The binder covered a largely nonpolar patch on a group-specific protein from Bacillales, where helical segments met several strands and the surrounding loops supplied charged and aromatic side chains.

Target sequence: MSTGIPRSNFRLIEREYEDVIEEIRNGAAGLPSDPPGAIRKTIVFKDLTKLSCQEIISEGIIEFYQYDFYDNDGNIVMKFHSEPHEDKKYQTDTEPFHMHVRKDEHDLKASVRLPNKHFKELVQIINLIITSPHLHYAFTQQGGNATTVSVKKGKPVKRKR

Starting design, a helical minibinder of 63 residues: MSEQQKRLKEEIKELKEEVGDKNKMIMVLLLFIEVLVENEELEDFVERFLRRVKRMWEEFKRQ

Every structure and outcome here came from computation, with nothing measured experimentally. Residues numbered up to 63 belong to the binder, and all higher numbers to the target.

The first variant put glutamine in place of Leu31 and serine in place of Glu34, both in the binder's second helix. Leu31 had rested against the target's His118 and Phe119, and Glu34 had hydrogen-bonded to His118. Modeling suggested that the pair loosened binding, so the starting design remained the current lead. The variant could not be placed reliably on the target. Weaker support for the His118 loop was a plausible cause, though neither mutation was tested alone.

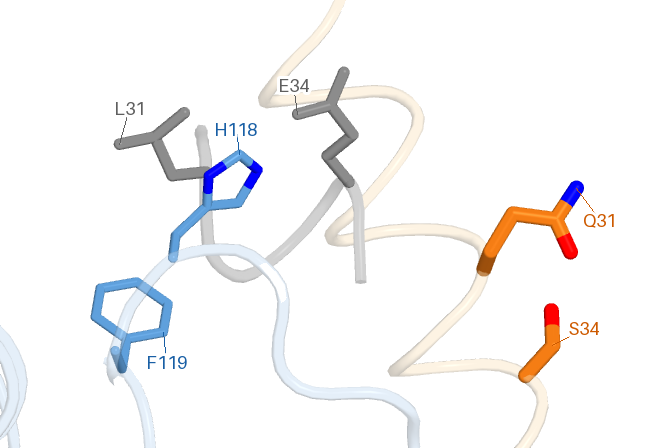
Glutamine in place of Leu31 and serine in place of Glu34, laid onto the earlier design's pose, with old side chains gray, new ones orange and the target's His118 and Phe119 blue. Throughout, dashed lines are the polar contacts of just the one model drawn; the description keeps to bonds found in a majority of the models.

Next came lysine in place of Met25 and leucine in place of Ile33, in the same helix. Met25 had lain against the target's Thr131, while Ile33 had no consistent partner. Binding was computed to be tighter, and both mutations were carried forward. Lys25 still met Thr131, probably through the hydrocarbon part of its side chain, and Leu33 made no lasting contact. Elsewhere the helix picked up the target's Ser132, Pro115 and Leu114, while losses included the Glu34 hydrogen bond. The benefit may have come from how the whole helix settled.

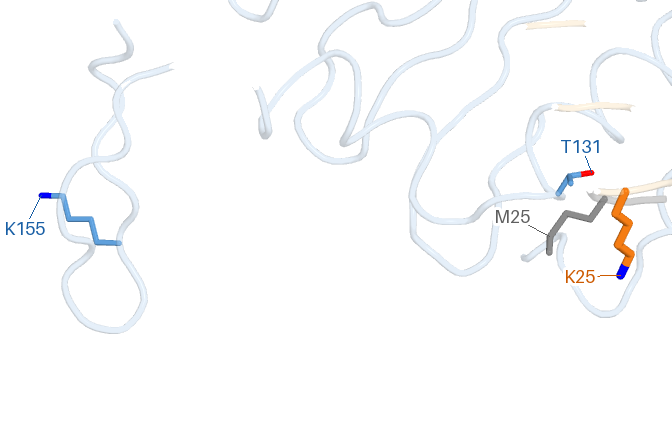
Lysine in place of Met25, with the target's Thr131 and Lys155.

Isoleucine in place of Leu31 was paired with glycine in place of Phe49. Leu31 had touched the target's His118, and Phe49, in the third helix, had covered Leu135 and Ala138. The predicted binding call was a loss. Ile31 kept His118, but Gly49 only grazed Leu135. Binder residues Leu29 and Leu33 now met Leu135, while contacts with the target's strands at Val101, Leu114 and Pro115 were lost. That trade may have been costly, but it could not be assigned to either mutation.

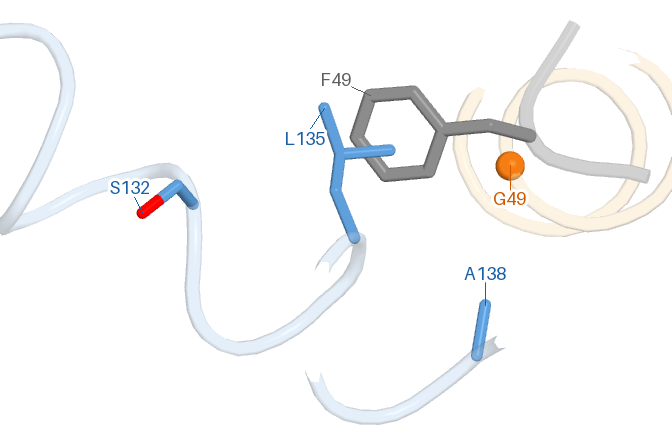
Glycine in place of Phe49, with the target's Ser132, Leu135 and Ala138.

Another variant carried asparagine in place of Glu41 and isoleucine in place of Arg48. Glu41, in a loop, had formed a salt bridge with the target's Lys103, and Arg48, in the third helix, had brushed Ala138 and Gln142 through Gly144. With these mutations, predicted binding weakened. Asn41 found no steady partner, and Ile48 only skimmed Gln142. The binder's Leu36 and Leu42 also lost Phe139 and Val101, respectively, so reduced packing may have mattered alongside the missing charge pair.

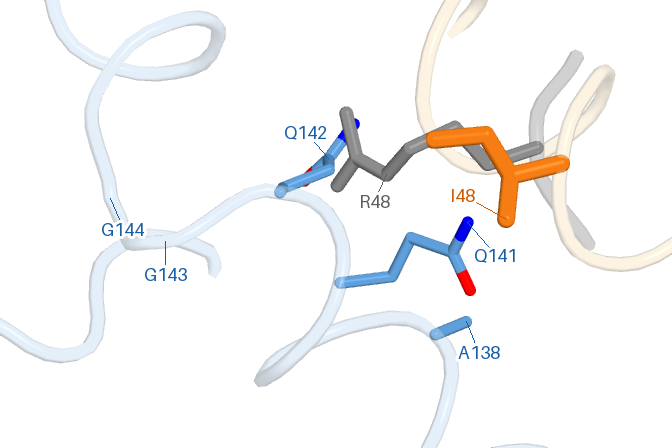
Isoleucine in place of Arg48, with the target's Ala138 and Gln141 through Gly144.

Isoleucine in place of Val28 was tried alone, at a second-helix position that sat against the target's Phe119 and Leu128. Relative to the current lead, it seemed to favor complex formation in the model, and it was kept. Ile28 had the same partners. Its extra carbon probably filled this nonpolar space more fully while preserving valine's branched shape.

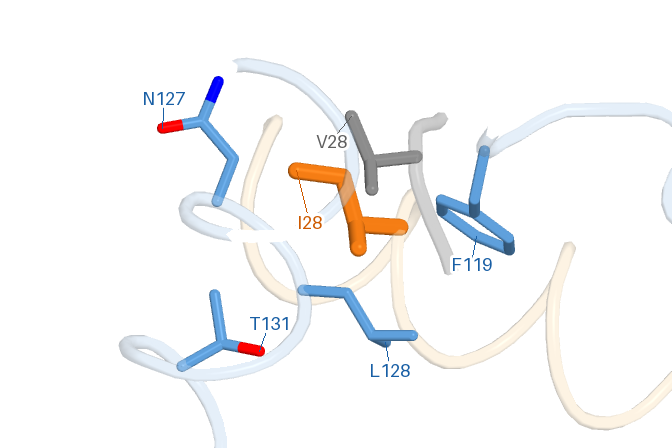
Isoleucine in place of Val28, with the target's Phe119, Asn127, Leu128 and Thr131.

Alanine in place of Phe49 followed, replacing the ring that lay across the target's Leu135 and Ala138. The model suggested that this left affinity lower than before. Ala49 reached only Leu135, and the binder shifted, with Leu29 gaining Leu135 and Leu42 losing Val101. In this background, the new position apparently did not make up for the packing given away.

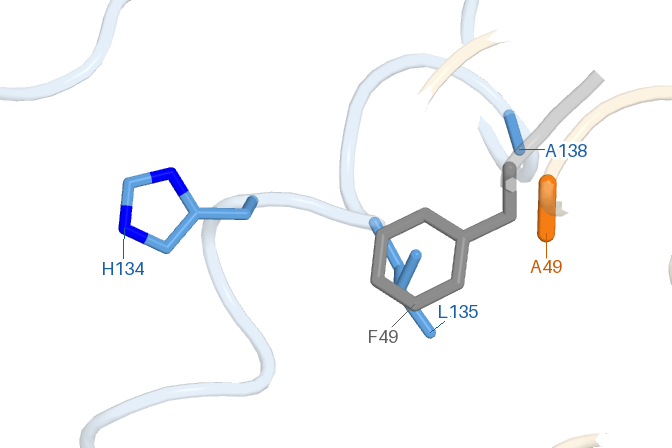
Alanine in place of Phe49, with the target's His134, Leu135 and Ala138.

Methionine in place of Ser2, near the binder's amino terminus, came with serine in place of Met56, in the third helix. Neither old residue had a steady target contact in the current lead. The modeled complex pointed to looser binding. Neither new residue engaged the target, and although the binder's Leu42 lost Val101, the contacts offered no clear explanation.

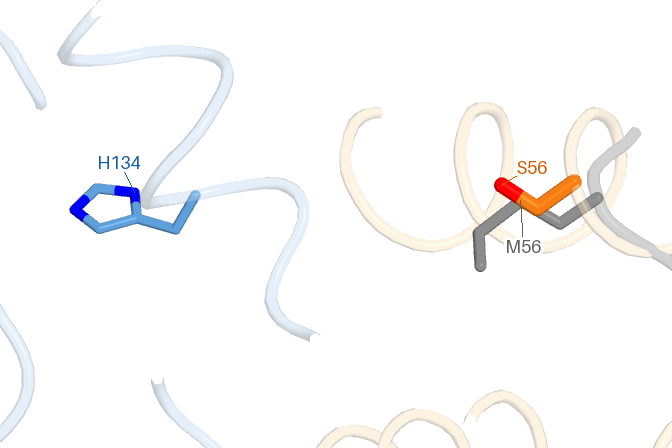
Serine in place of Met56, with the target's His134.

The next variant had threonine in place of Leu31 and glutamate in place of Arg52. Leu31 had leaned on the target's His118, and Arg52, in the third helix, had lightly touched His134 and Ala138. The computation gave weaker binding. Thr31 retained His118, Glu52 grazed His134, and the binder's Asn39 gained Val112. These contacts explained little, though threonine's smaller nonpolar surface or the charge reversal could have contributed.

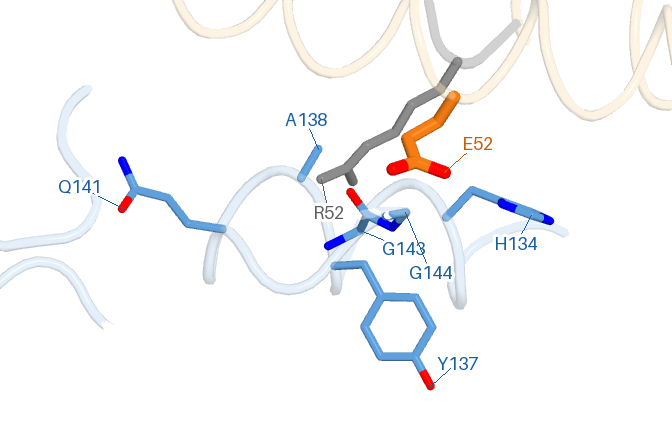
Glutamate in place of Arg52, with target residues including His134, Tyr137 and Ala138.

Serine in place of Asn39 was combined with glycine in place of Phe49. Asn39, in the loop after the second helix, had skimmed the target's Val112 and Leu114, while Phe49 still covered Leu135 and Ala138. The predicted binding call was a large gain, and this variant became the current lead. Ser39 and Gly49 made only glancing contacts, but the binder shifted: Ile28 gained Thr131, Leu29 gained Leu135 and Leu31 gained Phe119. In exchange, Ile28 left Phe119, Phe32 left Phe139 and Val35 left Pro115.

Removing the ring may have let the second helix reseat. Yet the same glycine had fared worse alongside Ile31, before Ile28 was present, and alanine alone had also lost. The benefit therefore seemed to depend on the surrounding sequence, and neither mutation could take sole credit.

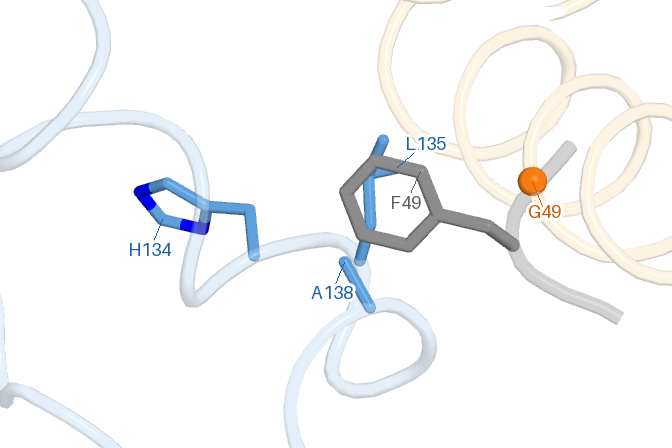
Glycine in place of Phe49, with the target's His134, Leu135 and Ala138.

Glutamine in place of Val35 was then tested with serine in place of Gly49. Val35, in the second helix, had nestled among the target's Met99, Leu114, His118 and Phe119, and Gly49 had just reached Leu135. With this pair, modeled binding weakened. Gln35 hydrogen-bonded to Asn116 and to the backbone of Lys117 and His118, but gave up Met99 and Leu114. Ser49 had no steady partner. Polar groups must shed water to pair at an interface, so the new bonds may not have repaid the lost nonpolar packing.

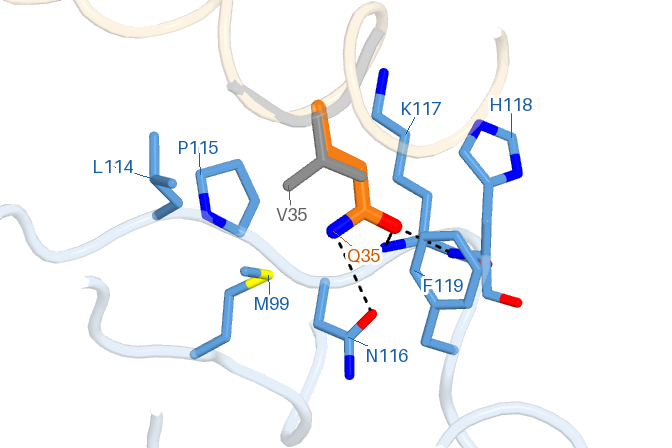
Glutamine in place of Val35, with the target's Met99 and Leu114 through Phe119.

In the third helix, alanine in place of Gly49 accompanied leucine in place of Met56. Gly49 had grazed the target's Leu135, and Met56 had by now returned to His134. Against the current lead, the pair was predicted to favor complex formation, and both mutations were kept. Ala49 settled against Leu135, whereas Leu56 only brushed His134 and the salt bridge from Glu41 to Lys103 disappeared. Alanine's methyl group may have filled a small gap in the shifted pose and steadied the helix, although its effect was not separated from that of Leu56.

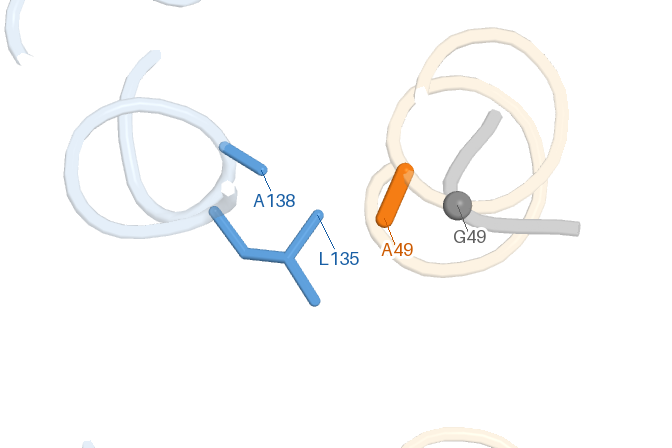
Alanine in place of Gly49, with the target's Leu135 and Ala138.

In the second helix, isoleucine in place of Leu33 was joined by tryptophan in place of Glu38. Leu33 had lightly touched the target's Leu135, and Glu38 had formed a salt bridge with Lys117. The model put affinity far lower than before and gave no dependable arrangement of the complex. Exchanging a charge partner for a bulky ring was a possible cause, as was adding a branch close to the helix backbone.

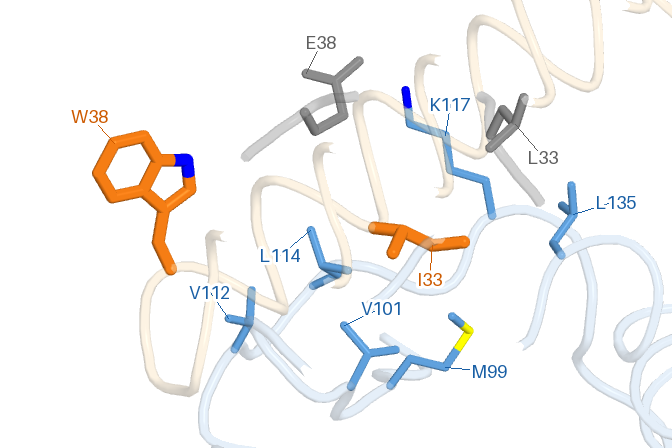
Tryptophan in place of Glu38 and isoleucine in place of Leu33, laid onto the earlier design's pose, with target residues including Leu114, Lys117 and Leu135.

Phenylalanine in place of Leu56 was a single mutation at a position that only just met the target's His134. The modeled complex suggested much looser binding. Phe56 made no steady target contact, while the binder's Glu41 regained its salt bridge with Lys103. The contacts did not account for so large a drop.

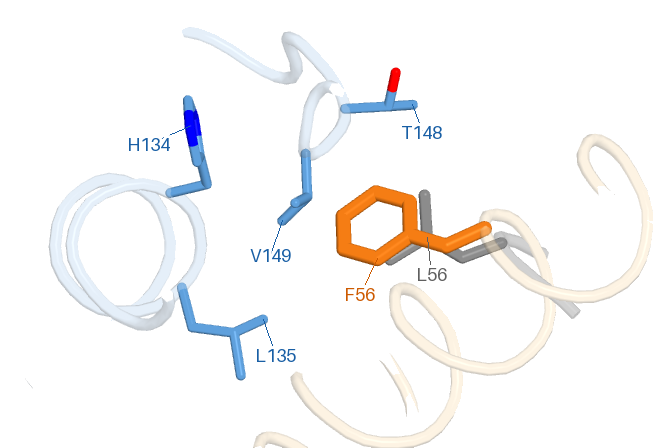
Phenylalanine in place of Leu56, with the target's His134, Leu135, Thr148 and Val149.

Leucine in place of Glu34 came with glutamate in place of Ser39. In the current lead, Glu34 lay against the target's His118 and was again hydrogen-bonded to it, while Ser39 skimmed Val112 and Leu114. Computed binding was far weaker, and the binder's position became uncertain. Leucine's side chain could not supply the hydrogen bond, and glutamate would have brought a charge near nonpolar residues, so either could have been responsible.

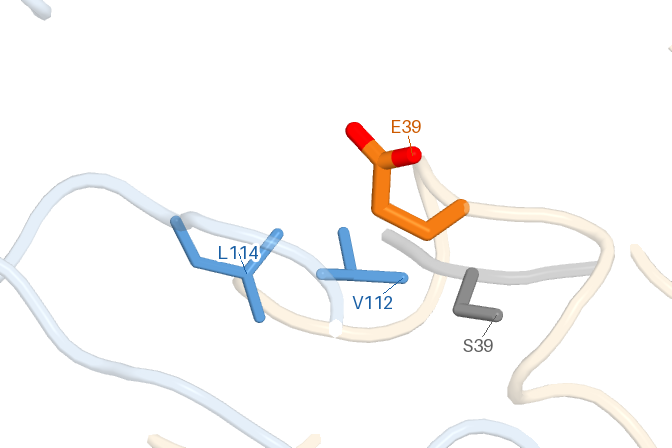
Glutamate in place of Ser39, with the target's Val112 and Leu114.

Another variant put phenylalanine in place of both Leu36 and Arg52. Leu36, in the second helix, had contacted the target's Val101, and Arg52 had lain along Leu135. The predicted binding call was a large loss. No trustworthy pose emerged, so crowding by the rigid rings, where more adaptable side chains had fitted, remained a conjecture.

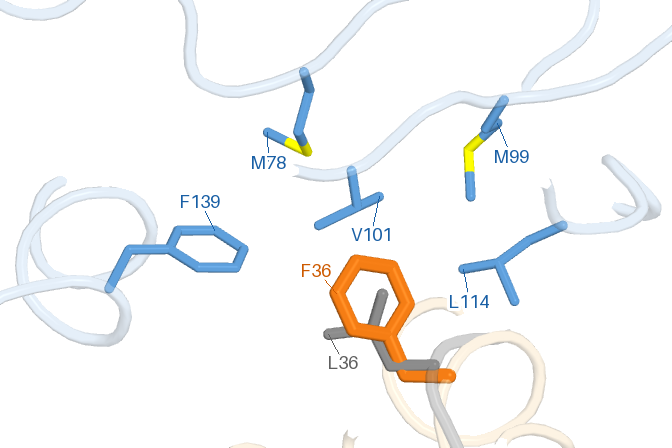
Phenylalanine in place of Leu36, with the target's Met78, Met99, Val101, Leu114 and Phe139.

Leucine in place of Phe32 was paired with isoleucine in place of Ala49. From the second helix, Phe32 had spanned the target's Met78, Phe119, Leu128 and Leu135, and Ala49 had also met Leu135. With these mutations, predicted binding weakened sharply. Leu32 no longer reached Met78, and Ile49 left Leu135 for a faint contact with Ala138. The binder's Leu29 and Leu31 lost Leu135 and Phe119, respectively. The pair may have underfilled the center of the patch while adding bulk that this pose accommodated poorly.

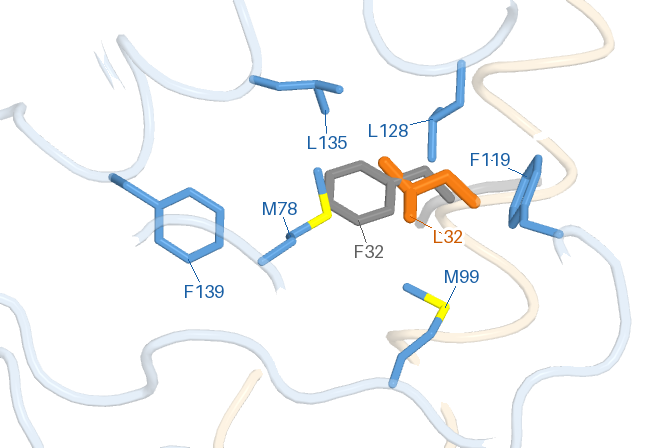
Leucine in place of Phe32, with target residues including Met78, Phe119, Leu128 and Leu135.

Isoleucine in place of Phe45 was tried with arginine in place of Leu56, both in the third helix. Phe45 had rested on the target's Ala138 and Phe139, and Leu56 had brushed His134. The model suggested that affinity fell far below that of the current lead. Ile45 kept only Phe139, Arg56 found no steady partner, and both Leu29 and Ala49 lost Leu135. Losing the broad ring may have unsettled the nearby packing, but position 56 had already proved sensitive on its own.

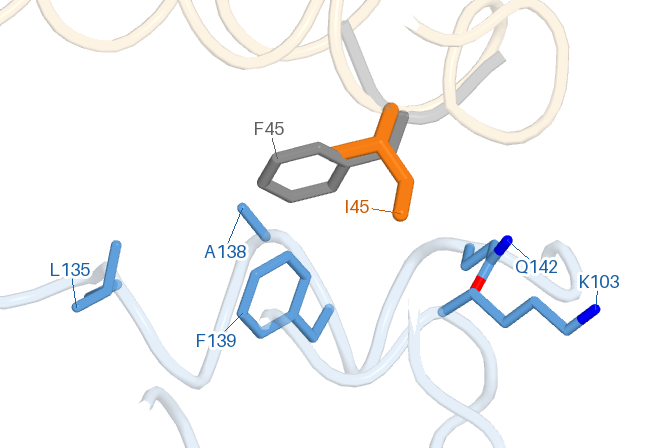
Isoleucine in place of Phe45, with target residues including Leu135, Ala138 and Phe139.

The best design overall was the variant that introduced Ala49 and Leu56, and it also carried Lys25, Ile28, Leu33 and Ser39. Its predicted binding ranked far above that of the start, and its interface was modeled with confidence.

Final sequence: MSEQQKRLKEEIKELKEEVGDKNKKIMILLLFLEVLVESEELEDFVERALRRVKRLWEEFKRQ

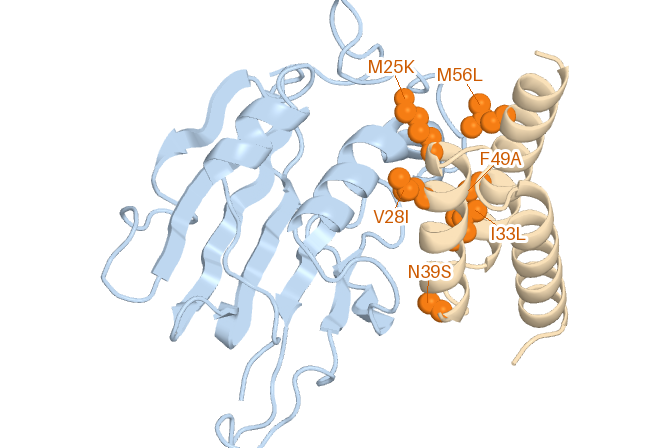
The whole final complex, with the target pale blue, the binder pale orange and the side chains that differ from the start as orange spheres.

The predictions favored a nonpolar face on the binder's second helix. At its center, aromatic Phe32 reached the target's Met78, Phe119, Leu128 and Leu135. Around it, aliphatic side chains filled the patch: Ile28 against Leu128 and Thr131, Leu29 against Thr131 and Leu135, Leu31 against His118 and Phe119, Val35 against Met99 and Leu114, and Leu36 against Val101. At the rim, acidic Glu34 and Glu38 paired with the target's His118 and Lys117. On the third helix, the favored combination was an aromatic ring at 45 over Ala138 and Phe139, leucine at 56 and a small residue at 49, which was favored only in designs that also had Ile28 and Ser39.

The predictions disfavored phenylalanine at 56, along with variants that made 31 or 35 polar, removed the rings at 32 or 45, put rings at 36 and 52, or replaced the glutamates at 34 or 38. Most of those mutations came in pairs, so the case against any one of them was less firm than the overall preference for closely fitted nonpolar side chains bordered by acidic partners for the target's Lys117 and His118.